# Fitting a minibinder to a hemolymph lipopolysaccharide-binding protein-like target

How can one small protein cover aromatic rings and short nonpolar side chains while accommodating the charged and polar groups among them? That is the problem posed by this site, a patch of helix and loop on a hemolymph lipopolysaccharide-binding protein-like protein from Ditrysia.

Target sequence: SEYEYNEQFGRCYKFHLNPLNWTDAYAVCSAEQSYLAVINTQEEANYLVALTESKPKDRVPGNFMRGAVHLGFHNRANEGWQAVRGTALDDTGYTCWGTNQPDGGDLEQCGSMFYNGLLNDISCDTRSFFICEHEVDTLSSSLDDRFGETVV

Starting binder, 91 residues: QLLFSLSAADLYRALLRLLERFKARAKGADRRERERIARRLSRAFEEELRRSGSGNSPRAVRYRRSFQFLIDFRLGRVDPRFRRRRLDRRQ

Every structure and every change in binding described here comes from a computer model's assessment of predicted complexes, with nothing measured. Mutations are always in the binder, and each design is built from, and compared with, the best design so far.

## F73->P

Binder F73, in helix 3, rests against target W22, T23, H74, R76, C110 and C124, with a backbone hydrogen bond to R76. What does proline do here?

Computed binding goes down, and the binder has no reliable placement. Proline probably fills less of the pocket and may also distort the helix.

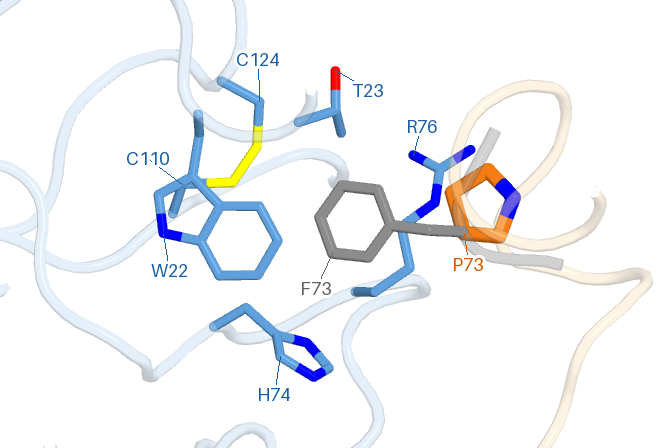
F73->P laid onto the earlier pose, with the old side chain gray, the new one orange, and target W22, T23, H74, R76, C110 and C124 blue. Only one of the repeated predictions is pictured each time, with dashes for its possible hydrogen bonds; some don't hold up in repeat predictions, and the text doesn't count them.

## F73->M

How does flexible, nonpolar methionine fare where binder F73 meets target W22, H74 and their neighbors?

Predicted affinity falls sharply, and the pose is uncertain. Nonpolar character alone seems insufficient for a pocket that may need a flat ring.

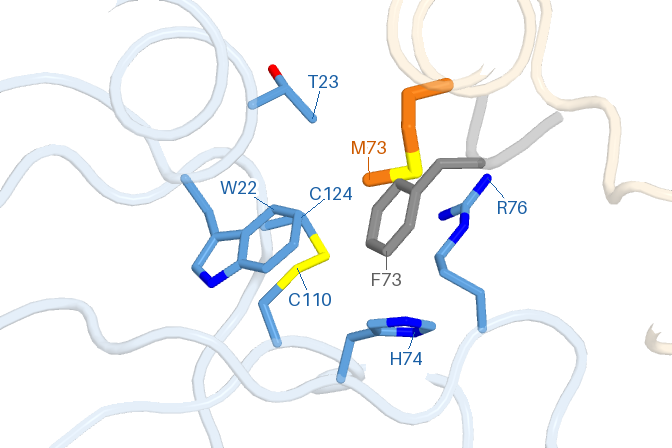
F73->M among target W22, T23, H74, R76, C110 and C124.

## L16->T and F73->L

Binder L16, in helix 1, grazes target A27. What if it becomes threonine while leucine takes over the F73 pocket?

The design underperforms badly in silico, with no trustworthy pose. The missing ring is the likely cause, although threonine's share cannot be separated.

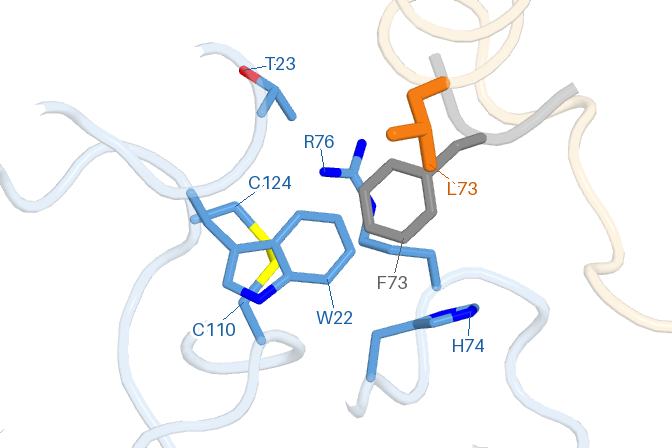
F73->L beside target W22, T23, H74, R76, C110 and C124.

## F4->L, L16->I and P58->R

Binder F4 in helix 1 and P58 in helix 3 have no lasting target contacts, and L16 only brushes target A27. What follows from mutating all three?

The modelled interface deteriorates. Without a dependable pose, contacts cannot say which mutation is responsible.

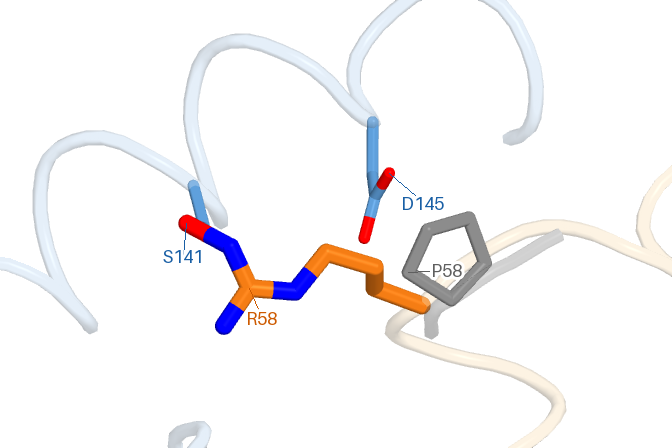
P58->R near target S141 and D145.

## F73->Q and R86->D

Binder F73 occupies the pocket at target W22, while R86 in helix 4 hydrogen-bonds to the backbone of target E79. How do an amide and an acid compare?

Computed binding drops steeply, leaving the placement unresolved. Glutamine plausibly suits the pocket poorly, and aspartate may repel E79, but neither is tested alone.

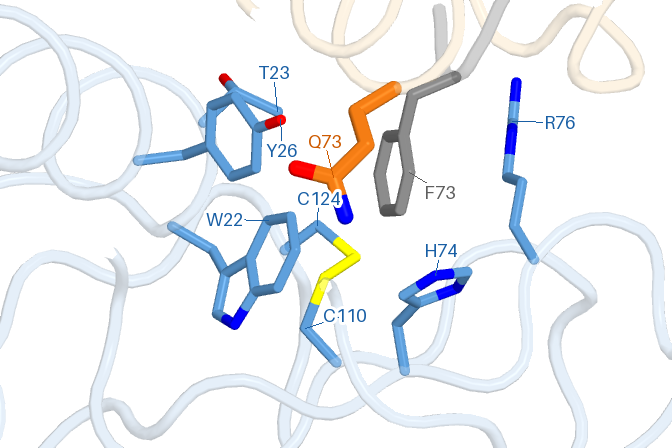
F73->Q laid onto the earlier pose, with target W22, T23, Y26, H74, R76, C110 and C124.

## A44->E, R62->F and G76->Q

Binder A44 in helix 2 has no regular target partner, R62 in helix 3 leans on target Q33, and loop residue G76 skims target R76 and A77. What do these mutations do together?

Predicted affinity rises, and all three are carried forward. In a shifted pose, F62 covers target S30, Q33 and Y35, while Q76 lies against target A77 and hydrogen-bonds to its backbone and to target Q109. E44 stays unengaged. Binder F69 gains target V84, and binder R74 loses a backbone bond to target R76. Broader ring packing and a polar tether may both contribute.

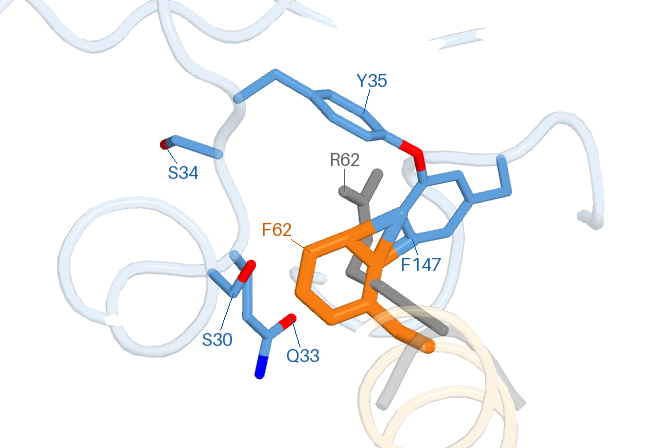
R62->F with target S30, Q33, S34, Y35 and F147.

## F69->M and F73->L

In helix 3, binder F69 touches target W22, Y26, H74 and V84, sharing W22 and H74 with binder F73. What happens when both become aliphatic?

The modelled interface deteriorates severely, and no convincing pose emerges. The two rings probably form a joint anchor, though F69's own contribution is not isolated.

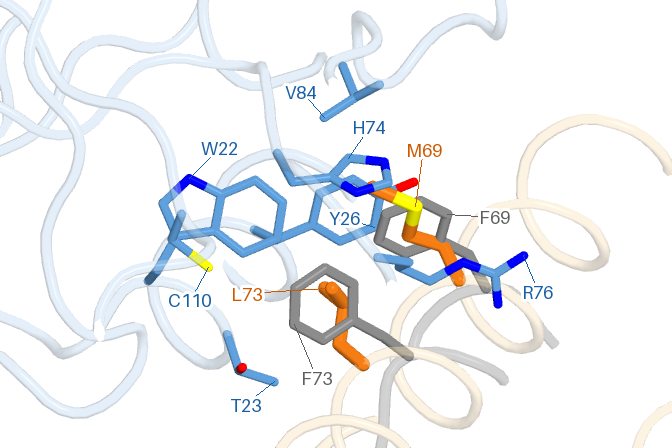
F69->M and F73->L among target W22, T23, Y26, H74, R76, V84 and C110.

## R59->S

Binder R59, in helix 3, lightly touches target Q33 and L143. What does a short hydroxyl side chain change?

Computed binding goes down. S59 hydrogen-bonds to Q33, but the binder moves, perhaps giving up more in overall fit than the bond supplies.

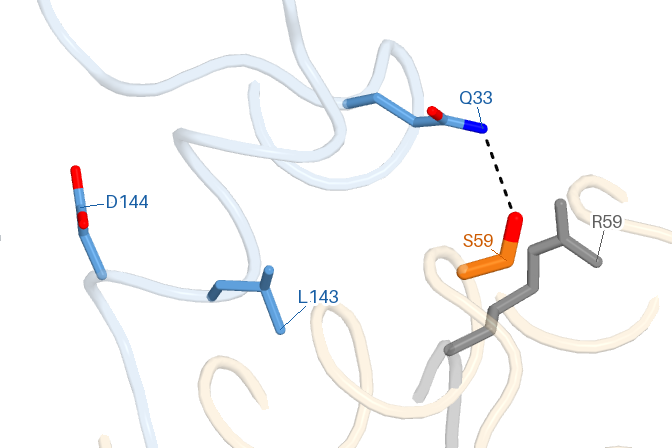
R59->S near target Q33, L143 and D144.

## L16->I and Y63->M

Binder L16 grazes target A27, while Y63 in helix 3 rests on target A31 and hydrogen-bonds to its backbone. How do isoleucine and methionine fare?

This design outperforms the best design so far in silico, and both mutations stay. I16 meets target D24 and binder L15 reaches A27, while M63 has no persistent contact. Binder Y12 loses A31, and binder R74 loses its bond to target T23. Binder E20 also no longer sits close to D24, so relief of repulsion between acids may help outweigh those losses.

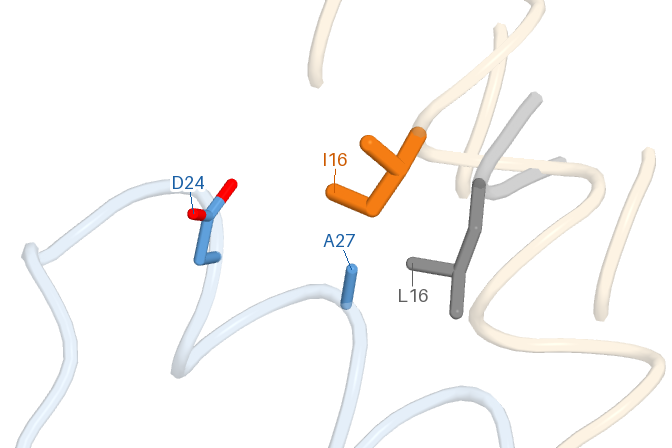
L16->I beside target D24 and A27.

## P58->R

Binder P58 now just reaches target Q33. What does arginine do on its own?

Predicted affinity falls a long way. R58 only skims target Q33, D137, T138 and L139, and the pose shifts. Binder Q76 settles against target R76 but loses both hydrogen bonds, and binder R77 loses its backbone bond to target R76. Proline may help hold helix 3 so that the following loop meets its partners.

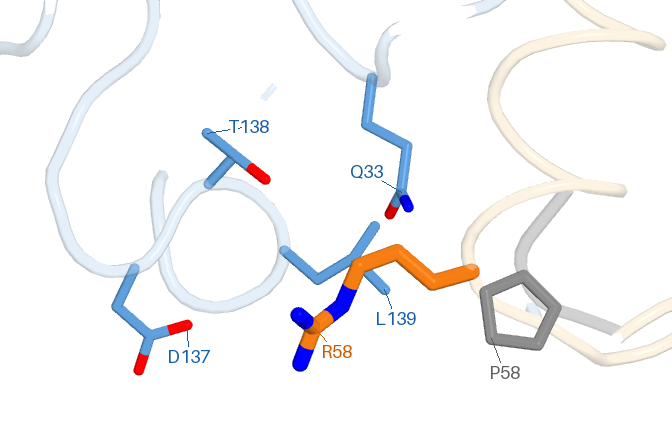
P58->R with target Q33, D137, T138 and L139.

## Y12->L

Binder Y12, in helix 1, lies across target D24, A27 and V28. What comes of trading its ring for leucine?

Computed binding goes up greatly, and L12 is kept. It contacts target A27, V28 and A31, and binder M63 gains target S30, while binder L15 and I16 lose their packing. A compact hydrocarbon probably matches these small nonpolar residues better than bulky tyrosine does.

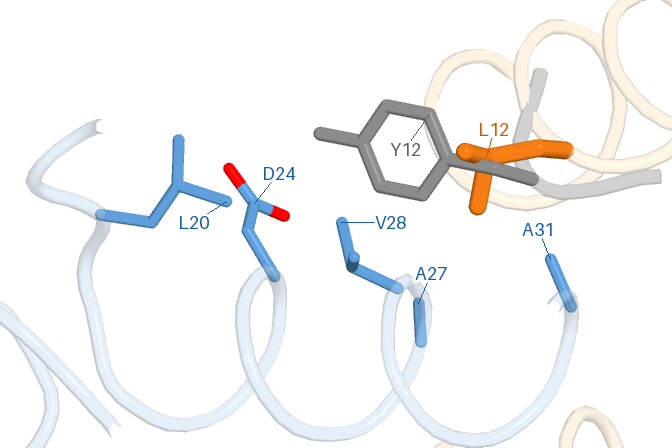
Y12->L with target L20, D24, A27, V28 and A31.

## L2->G

Binder L2, at the start of helix 1, has no consistent target contact. Does removing its side chain matter?

Predicted affinity is essentially unchanged, and the mutation is not retained. Glycine is equally unengaged, as expected away from the interface.

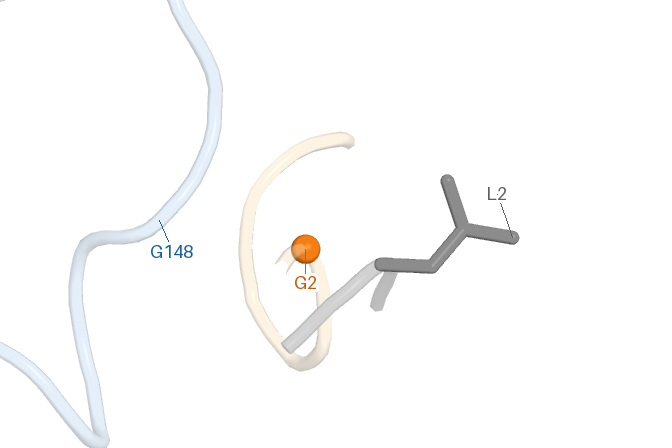
L2->G near target G148, with the old binder laid onto the new pose.

## A8->Q and P58->R

Binder A8, in helix 1, lacks a stable partner, and P58 brushes target Q33. What do two longer polar side chains bring?

The design underperforms in silico. Q8 touches target A31 and bonds to its backbone, R58 presses on Q33, and binder F73 gains target T23. However, the binder shifts, parting its F69 from target V84 and breaking both of its Q76 hydrogen bonds. The additions apparently fail to cover those losses.

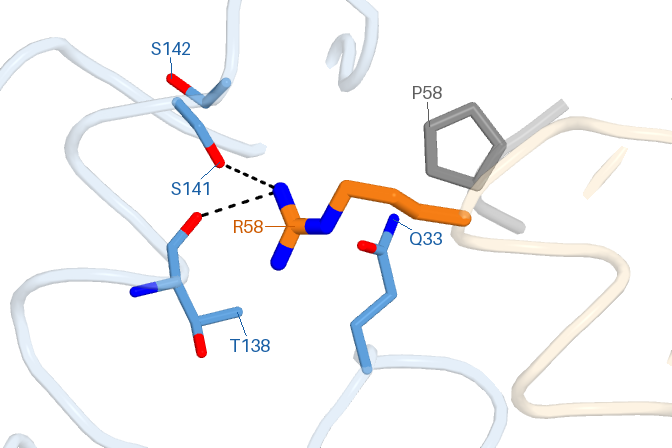
P58->R near target Q33, T138, S141 and S142.

## A8->Q, R31->D and P58->R

Like A8, binder R31 in helix 2 makes no sustained target contact, while P58 grazes target Q33. What if a charge reversal joins the previous pair?

Computed binding goes down sharply. Q8 meets target A31 and E32, and R58 meets Q33, but the bonds from binder Q76 to target Q109 and binder D79 to target E79 disappear. R31->D seems to add harm, perhaps through the binder's fold or overall charge.

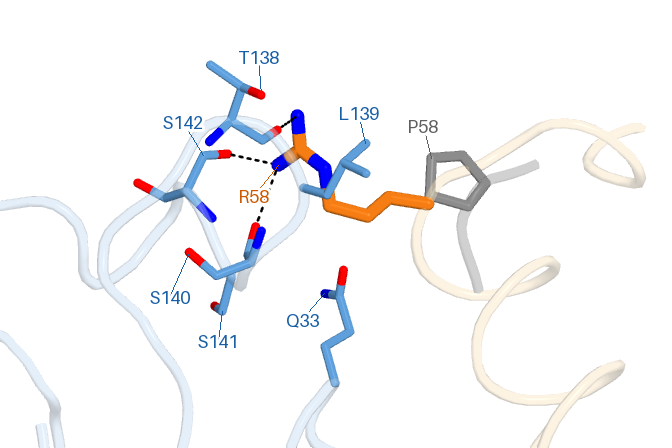
P58->R with target Q33 and T138 through S142.

## F4->L and P58->R

Binder F4 has no firm target contact, and P58 only a glancing one with target Q33. How does this pairing turn out?

Predicted affinity falls. L4 reaches target A31, R58 hydrogen-bonds to Q33 and the target L139 backbone, and binder F73 gains target T23. Yet a shifted pose again costs binder Q76 both bonds and separates binder F69 from target V84, which probably matters more.

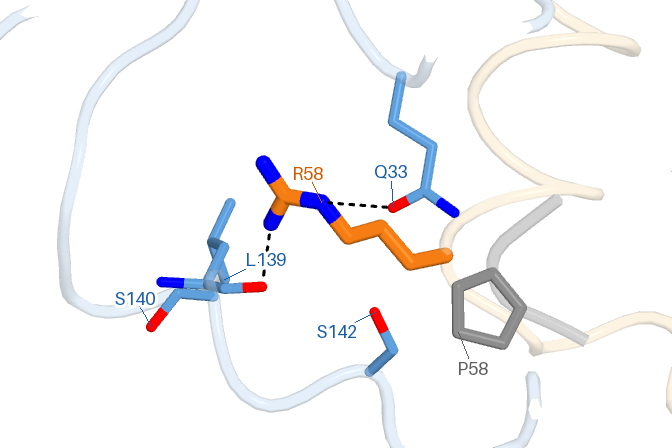
P58->R beside target Q33, L139, S140 and S142.

## F62->S, R77->E and V78->I

Binder F62 covers target Q33, S34 and Y35. In the binder's loop, R77 makes a backbone bond to target R76, and V78 touches target E79. What results from changing all three?

The modelled interface deteriorates. S62 bonds to target S30, E77 lies near the like charge of target D125, and I78 disengages. As the pose moves, binder I16 and R59 gain contacts, but binder Q76 loses both bonds and F69 leaves target V84. Reduced packing and charge repulsion are both plausible causes.

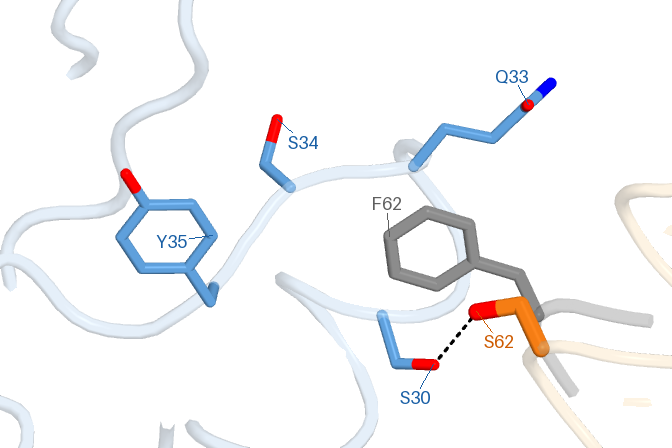
F62->S with target S30, Q33, S34 and Y35.

## A8->Q, P58->R and S66->A

Binder S66, in helix 3, hydrogen-bonds to target S30, while A8 is unengaged and P58 skims target Q33. What if the hydroxyl goes as the other two lengthen?

Computed binding holds roughly level, and the best design so far stands. Q8 bonds to the target A31 backbone, R58 bonds to Q33 and the target T138 backbone, and A66 rests on target Y26. Binder D79 loses its backbone bond, but Q76 keeps both of its own. S66->A appears to offset the other two mutations, possibly by preserving the pose.

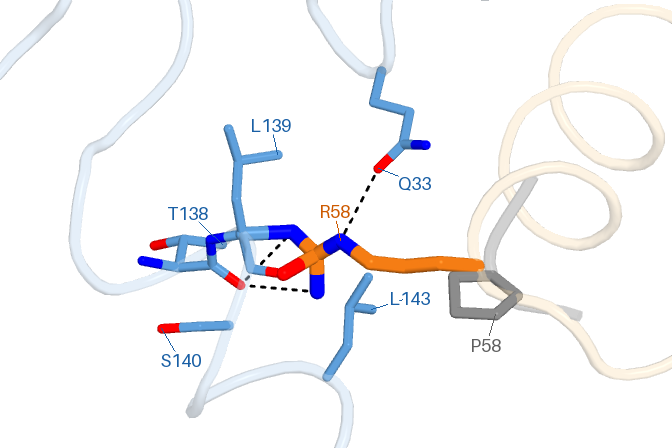
P58->R near target Q33, T138, L139, S140 and L143.

## L2->G and F67->V

Neither binder L2 nor F67, in helix 3, regularly touches the target. What does shrinking both do?

The design underperforms in silico. Neither new residue engages, and contacts gained by binder L15 and F73 do not explain the decline. Because L2->G alone is neutral, F67->V is the likely cause, perhaps by loosening the binder's own packing.

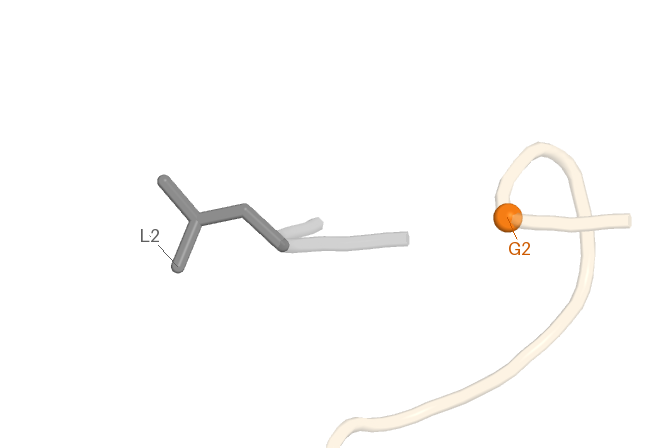
L2->G with the old binder laid onto the new pose and no target residue near enough to draw.

## What the target asks of a binder

The best design overall carries Y12->L, L16->I, A44->E, R62->F, Y63->M and G76->Q. It far outperforms the start in silico, with a confidently predicted interface.

Final sequence: QLLFSLSAADLLRALIRLLERFKARAKGADRRERERIARRLSREFEEELRRSGSGNSPRAVFMRRSFQFLIDFRLQRVDPRFRRRRLDRRQ

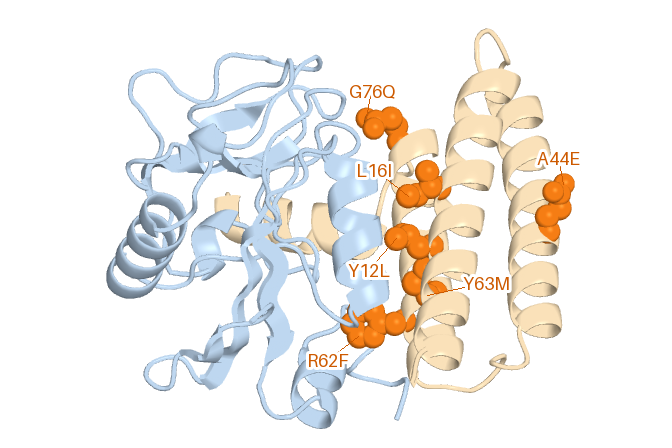
The final complex, with the target pale blue, the binder pale orange and the side chains that differ from the start as orange spheres.

The predictions favor aromatic rings at binder positions 69 and 73, against target W22 and H74. The evidence is strongest at 73, where every design lacking phenylalanine underperforms. Against target A27, V28 and A31, they prefer compact leucine to tyrosine at binder position 12. Phenylalanine at 62, beside target Q33 and Y35, and glutamine at 76, bonded to target A77 and Q109, also look favorable, although they arrive together. Helix 4 completes the modelled interface, with binder F82 and R86 on the target loop around E79 and binder R89 in a salt bridge with target D91.

The predictions generally disfavor arginine at binder position 58, and they suggest caution about placing acids near target acids or shrinking binder R59 and F67. They also tend to favor keeping the binder's loop hydrogen-bonded to the target over adding contacts at the rim that displace it.